User: How does this starting minibinder sit on its target, the ribosomal protein S18 acetylase RimI from Microbacteriaceae?

Target: MSVSIREARPEDAAALGVVHVQCWRESYSHLLSQQLLDSIRPEDRASRWEQIIASPTDQQWVAEVDGEIIGFAGTGPGRDDDAPRELELYALYVLTAHHGSGAGQDLLDASIGTLPAFLWIATDNPRAEAFYRRNGFEFDGTQKVAPFFGEMLRESRMIR

Starting design: SREGWAKMYLSKEIKEKLIAVVEAQLAETTSEKDKERYRQMIADLKEALRTGKSEVWFYDFIYA

Folding the sequences together gives this model.
Amino acid sequence: MSVSIREARPEDAAALGVVHVQCWRESYSHLLSQQLLDSIRPEDRASRWEQIIASPTDQQWVAEVDGEIIGFAGTGPGRDDDAPRELELYALYVLTAHHGSGAGQDLLDASIGTLPAFLWIATDNPRAEAFYRRNGFEFDGTQKVAPFFGEMLRESRMIR
Amino acid sequence: SREGWAKMYLSKEIKEKLIAVVEAQLAETTSEKDKERYRQMIADLKEALRTGKSEVWFYDFIYA
């Protein structure tokens, strides 16, 4: 079974909406209520993905297995006032069924390569933390709380 | 049109909860960019509650 990486296309938006919501449900079940996670509609996220893919300043990649999208990454200019690097990794997710396939590493390599970058991960996310540490990222001591619909997600910043 | 902003279709209940969350963050953040985003989100959410409109512009902090 072979993972392939390509840039996202406008026609991927529906699939990306489904994958993104599923990745949130898999990744944040210990941090956010099940009621909230079940209420998020893939078609609403798909509408957001149409806008994301159309961005003139951001770039997005998808990971595919047998023509099915199983993960994605997005990057662009740092969004924070105090951004410690010019490049931010906005998102990197892989469906749990495809963890250990190399898709996450392939997405990271395609999206940011060896460049200096920063990112935010949910606090108390040991799998993501271990992955980013293997790739040279370290916490810089900055935290924030990001609104996640009607709840909050605490995040910690990592930098390389 | 608005970089980093999305149209979302939110119920009255979710709009109300989101205002409370964003107001708490506005009080705590030291980021001037985030303060401006939070103020705009609060204004837009309150207007949508007043008019009964479900469609709201929302800054997508959760893309990452």

Advisor: The structures and binding outcomes here are all predicted, not measured. The binder's first helix lies against the target stretch from Val145 to Met152, and its second reaches target Asp81. In its tail, Asp60 pairs with target Arg45 and Arg48, while Ile62 and Tyr63 meet largely aromatic patches.

User: What verdict would you give D60W?

Advisor: Unfavourable; predicted binding goes down. Tryptophan cannot replace Asp60's salt bridges to the target arginines, and the mutant's placement is uncertain. The start remains the current lead.

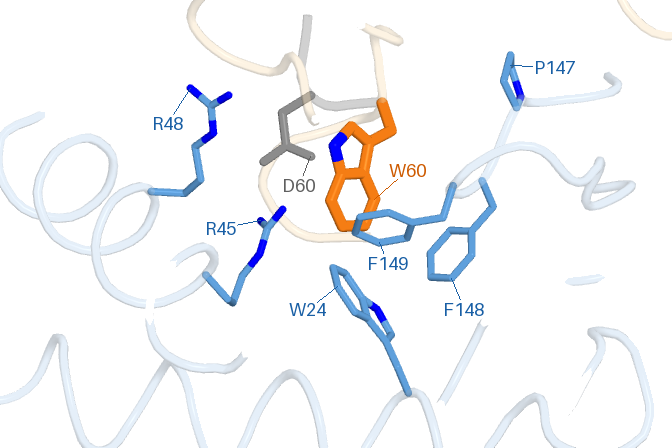
D60W near target Arg45 and Arg48, with the old side chain gray, the new one orange and target residues blue. Each close-up shows one of several predicted models, with close polar atoms joined by dashes; the text follows the consensus of the predictions, so the two can differ.

User: Would M8F with Y9N make the complex more or less stable?

Advisor: About equally stable, as modelled. Binder residue 8 trades target Phe149 for Arg48, and residue 9 only grazes the target either way. Binder Phe58 picks up Phe149, while Glu3 loses its hydrogen bond to target Thr57. Neither swap is kept.

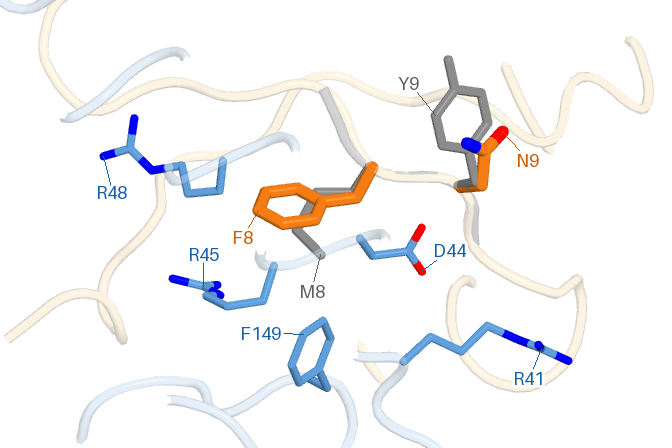
M8F and Y9N with target Asp44, Arg48 and Phe149.

User: What is the expected affinity change for A6M?

Advisor: A predicted increase. Binder Ala6 touches only target Arg48; methionine also reaches Asp44, Arg45 and Phe149. Its length probably helps, though the whole binder shifts too. This becomes the current lead.

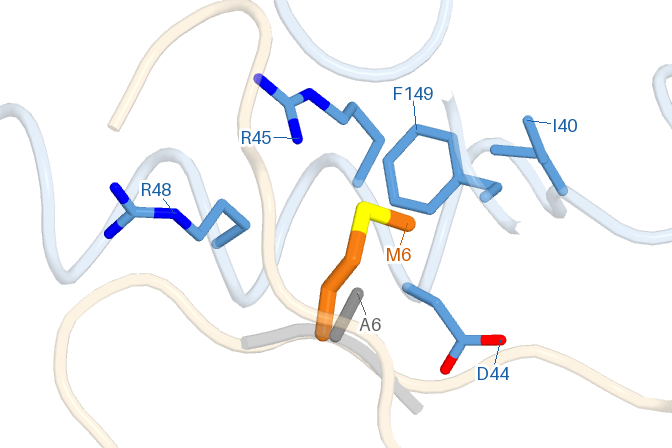
A6M with target Asp44, Arg45, Arg48 and Phe149.

User: How would you judge M8P with I62M?

Advisor: Favourable; computed binding goes up. Binder residue 8 leaves target Leu36 and Phe149 for Asp44. Binder Met62 adds target Trp24 and Phe149 to isoleucine's Phe148 contact, perhaps because a flexible chain fits among the rings. This mutant cannot separate the swaps, and both carry forward.

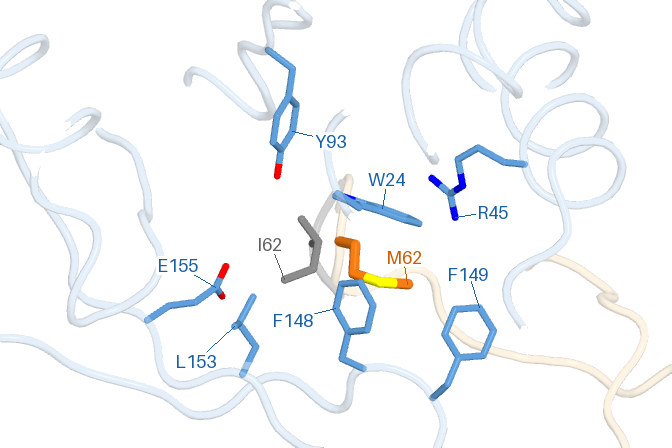
I62M with target Trp24, Phe148 and Phe149.

User: With Y63Q, is the complex more or less stable?

Advisor: Far less stable, by prediction. Binder Tyr63 nestles against target Trp49, Ile52, Gly74, Tyr90 and Ala91, a pocket that smaller, polar glutamine probably fills poorly. No reliable arrangement emerges, and tyrosine stays.

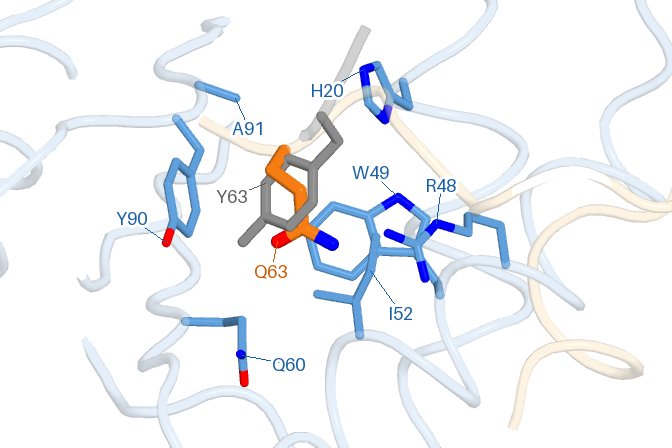
Y63Q with target Trp49, Ile52 and Tyr90.

User: What should D60Y do to affinity?

Advisor: A large decrease is expected. Tyrosine lacks the charge that pairs binder Asp60 with target Arg45 and Arg48, which may be why the mutant has no clear placement. The current lead stands.

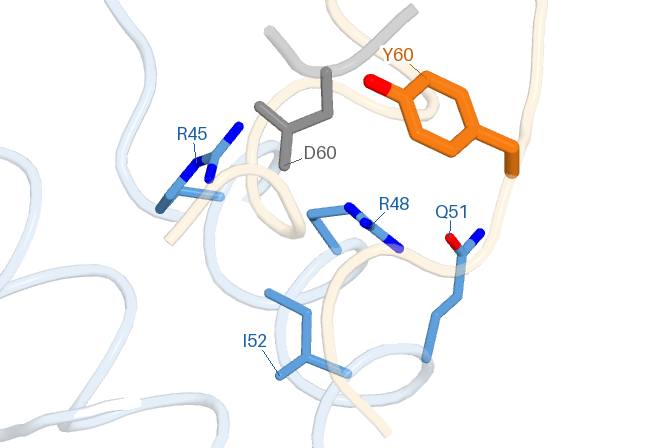
D60Y with target Arg45 and Arg48.

User: What is your verdict on Q25V?

Advisor: Unfavourable; modelled binding drops. Valine keeps binder Gln25's contacts with target Val145 and Met152 and adds Ala146 and Pro147. However, binder Met6 loses target Asp44 and Arg48, and binder Pro8 also loses Asp44. Those losses may outweigh the gains, so the swap is dropped.

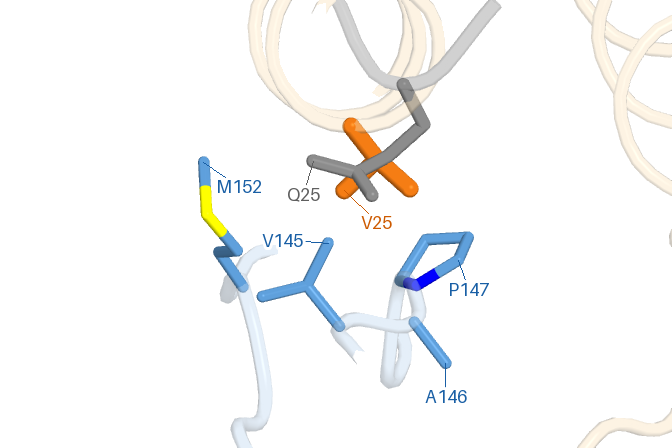
Q25V with target Val145, Ala146, Pro147 and Met152.

User: Would L10A plus M62F stabilise or destabilise the complex?

Advisor: It is predicted to be much less stable. In the current lead, Leu10 touches target Phe149, and Met62 touches target Trp24, Phe148 and Phe149. Alanine may be too short or phenylalanine too bulky, but the mutant's position is unresolved and neither swap can be singled out. Both are discarded.

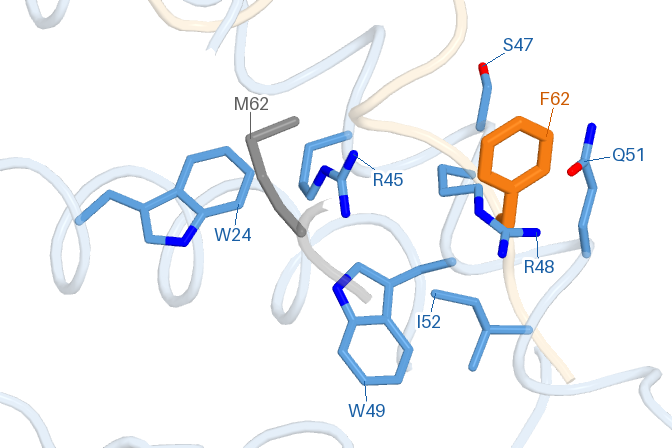
M62F with target Trp24, Arg45 and Trp49.

User: What affinity change do you expect from Y63L?

Advisor: A large predicted decrease, with no dependable fit. Leucine, like glutamine, fails to replace binder Tyr63 beside target Trp49 and Tyr90, suggesting that hydrophobicity alone is insufficient. Tyrosine stays.

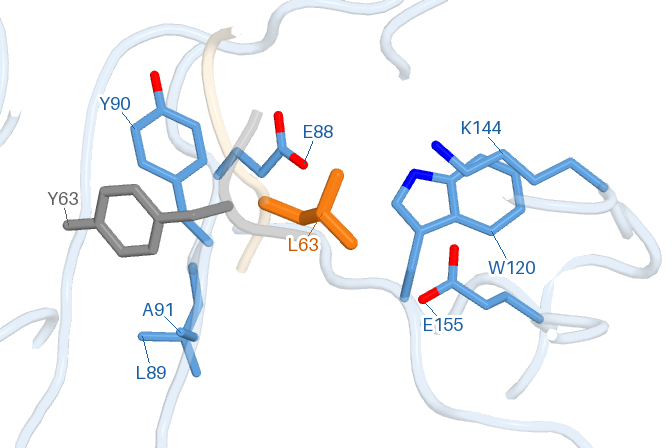
Y63L with target Tyr90 and Ala91.

User: How does D60I rate for binding?

Advisor: Very unfavourable; computed binding falls steeply, and the binder's position is uncertain. Isoleucine also forfeits the salt bridges to target Arg45 and Arg48, pointing to lost charge more than aromatic bulk. The binder keeps Asp60.

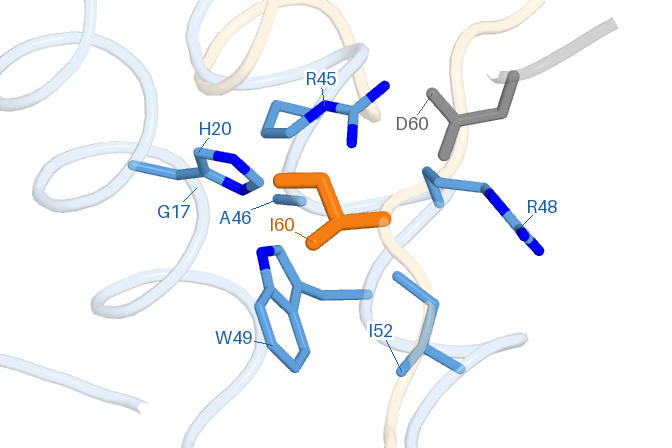
D60I with target Arg45 and Arg48.

User: If M62Q went in, how would the complex's stability change?

Advisor: It would be far lower, according to the prediction, which settles on no arrangement. Glutamine resembles binder Met62 in length, but its polar amide probably suits target Trp24, Phe148 and Phe149 poorly. The current lead holds.

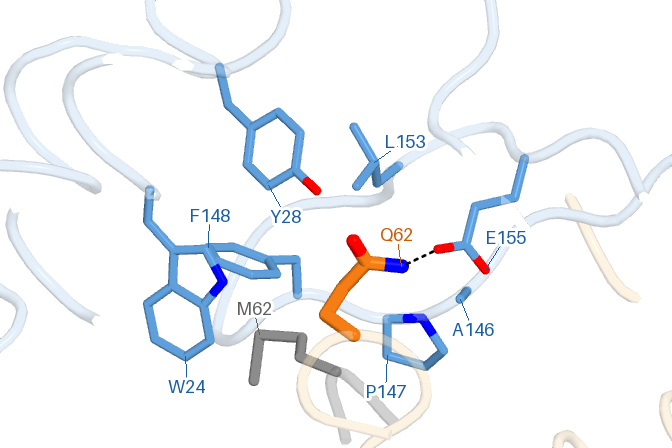
M62Q with target Trp24, Tyr28 and Phe148.

User: How is affinity expected to respond to Y59D?

Advisor: With a large predicted decrease. Binder Tyr59 has no consistent target contact and the mutant cannot be placed reliably, so contacts do not explain this. The swap is left out.

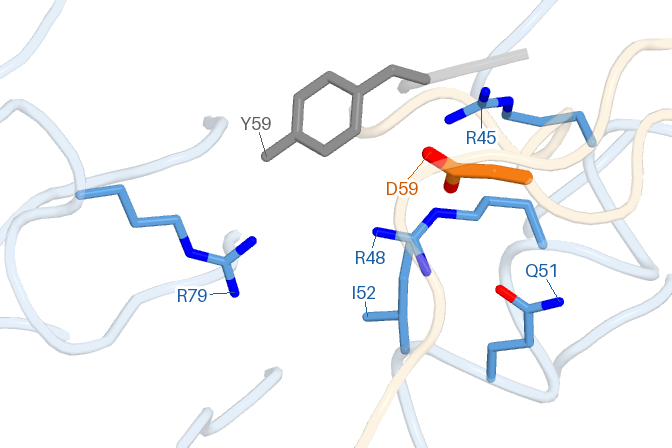
Y59D with target Arg45, Arg48 and Arg79.

User: What verdict does F58L get?

Advisor: Favourable; predicted binding rises. Both side chains touch target Phe149, while binder Met6 loses target Asp44 and binder Gln25 loses target Met152, so the contacts leave the gain unexplained. This becomes the current lead.

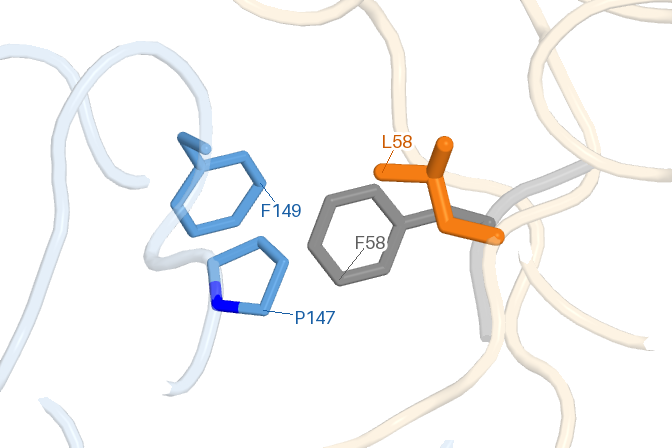
F58L with target Pro147 and Phe149.

User: Is the complex more or less stable with L18E?

Advisor: More stable, as modelled. Binder Leu18 rests against target Phe149, whereas glutamate hydrogen-bonds to the backbone of Phe149 and Gly150, plausibly anchoring the helix to that loop. Binder Ile14 also gains target Phe149, and binder Met62 gains target Tyr28. The swap is kept.

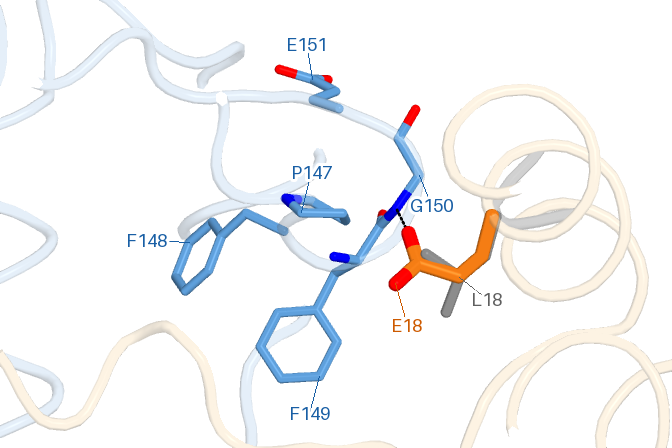
L18E with target Phe149 and Gly150.

User: What is the expected affinity change for V21R?

Advisor: A steep predicted decrease. Binder Val21 sits against target Pro147, Gly150 and Met152, a nonpolar patch probably ill suited to long, charged arginine. The mutant finds no convincing fit, and valine stays.

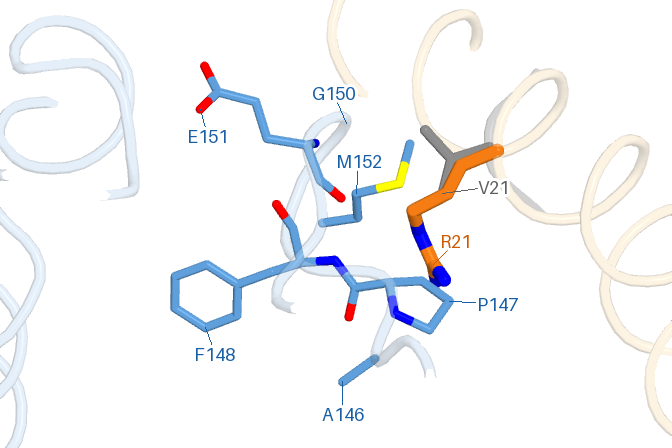
V21R with target Pro147, Gly150 and Met152.

User: How would you judge M62I?

Advisor: Very unfavourable; computed binding drops sharply, leaving the placement unclear. Binder Met62 now touches target Trp24, Tyr28, Phe148 and Leu153. Isoleucine is accommodated in the starting design, so its branched shape may be a problem only alongside the intervening swaps. Methionine stays.

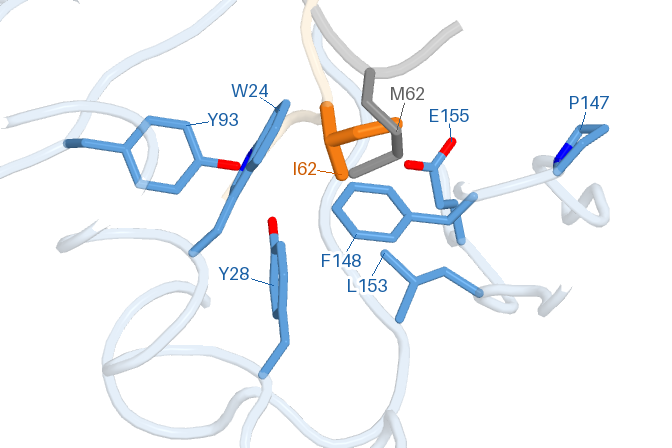
M62I with target Trp24, Tyr28, Phe148 and Leu153.

User: Where does that leave the design?

Advisor: The best design carries A6M, M8P, L18E, F58L and I62M, and is predicted to bind far better than the start.

Its sequence: SREGWMKPYLSKEIKEKEIAVVEAQLAETTSEKDKERYRQMIADLKEALRTGKSEVWLYDFMYA

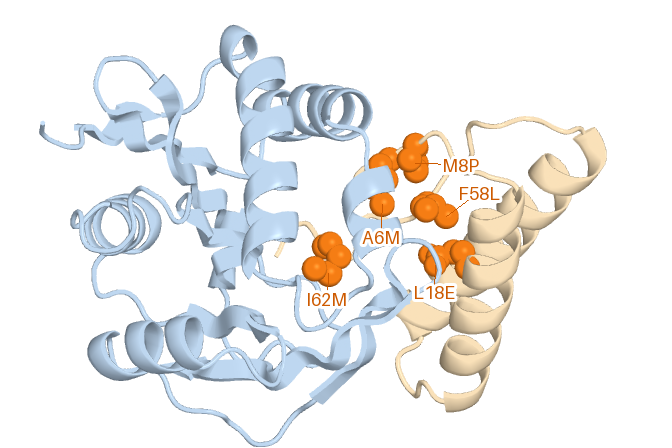
The final complex, with the target pale blue, the binder pale orange and side chains differing from the start as orange spheres.

User: What does this target want from a binder?

Advisor: The predictions favour a tail with aspartate at 60 for target Arg45 and Arg48, flexible methionine at 62 for target Trp24 and Phe148, and tyrosine at 63 for the pocket around target Trp49 and Tyr90. Along the target's Val145 to Met152 stretch, they favour hydrogen-bonding glutamate at binder position 18, compact valine at 21, glutamine over valine at 25 and leucine over phenylalanine at 58. Methionine's reach appears useful at 6, while proline at 8 and leucine at 10 are supported only by paired swaps.

They disfavour uncharged, hydrophobic residues at 60, glutamine or leucine at 63, arginine at 21, aspartate at 59, and glutamine at 62, where isoleucine also suits the final design poorly.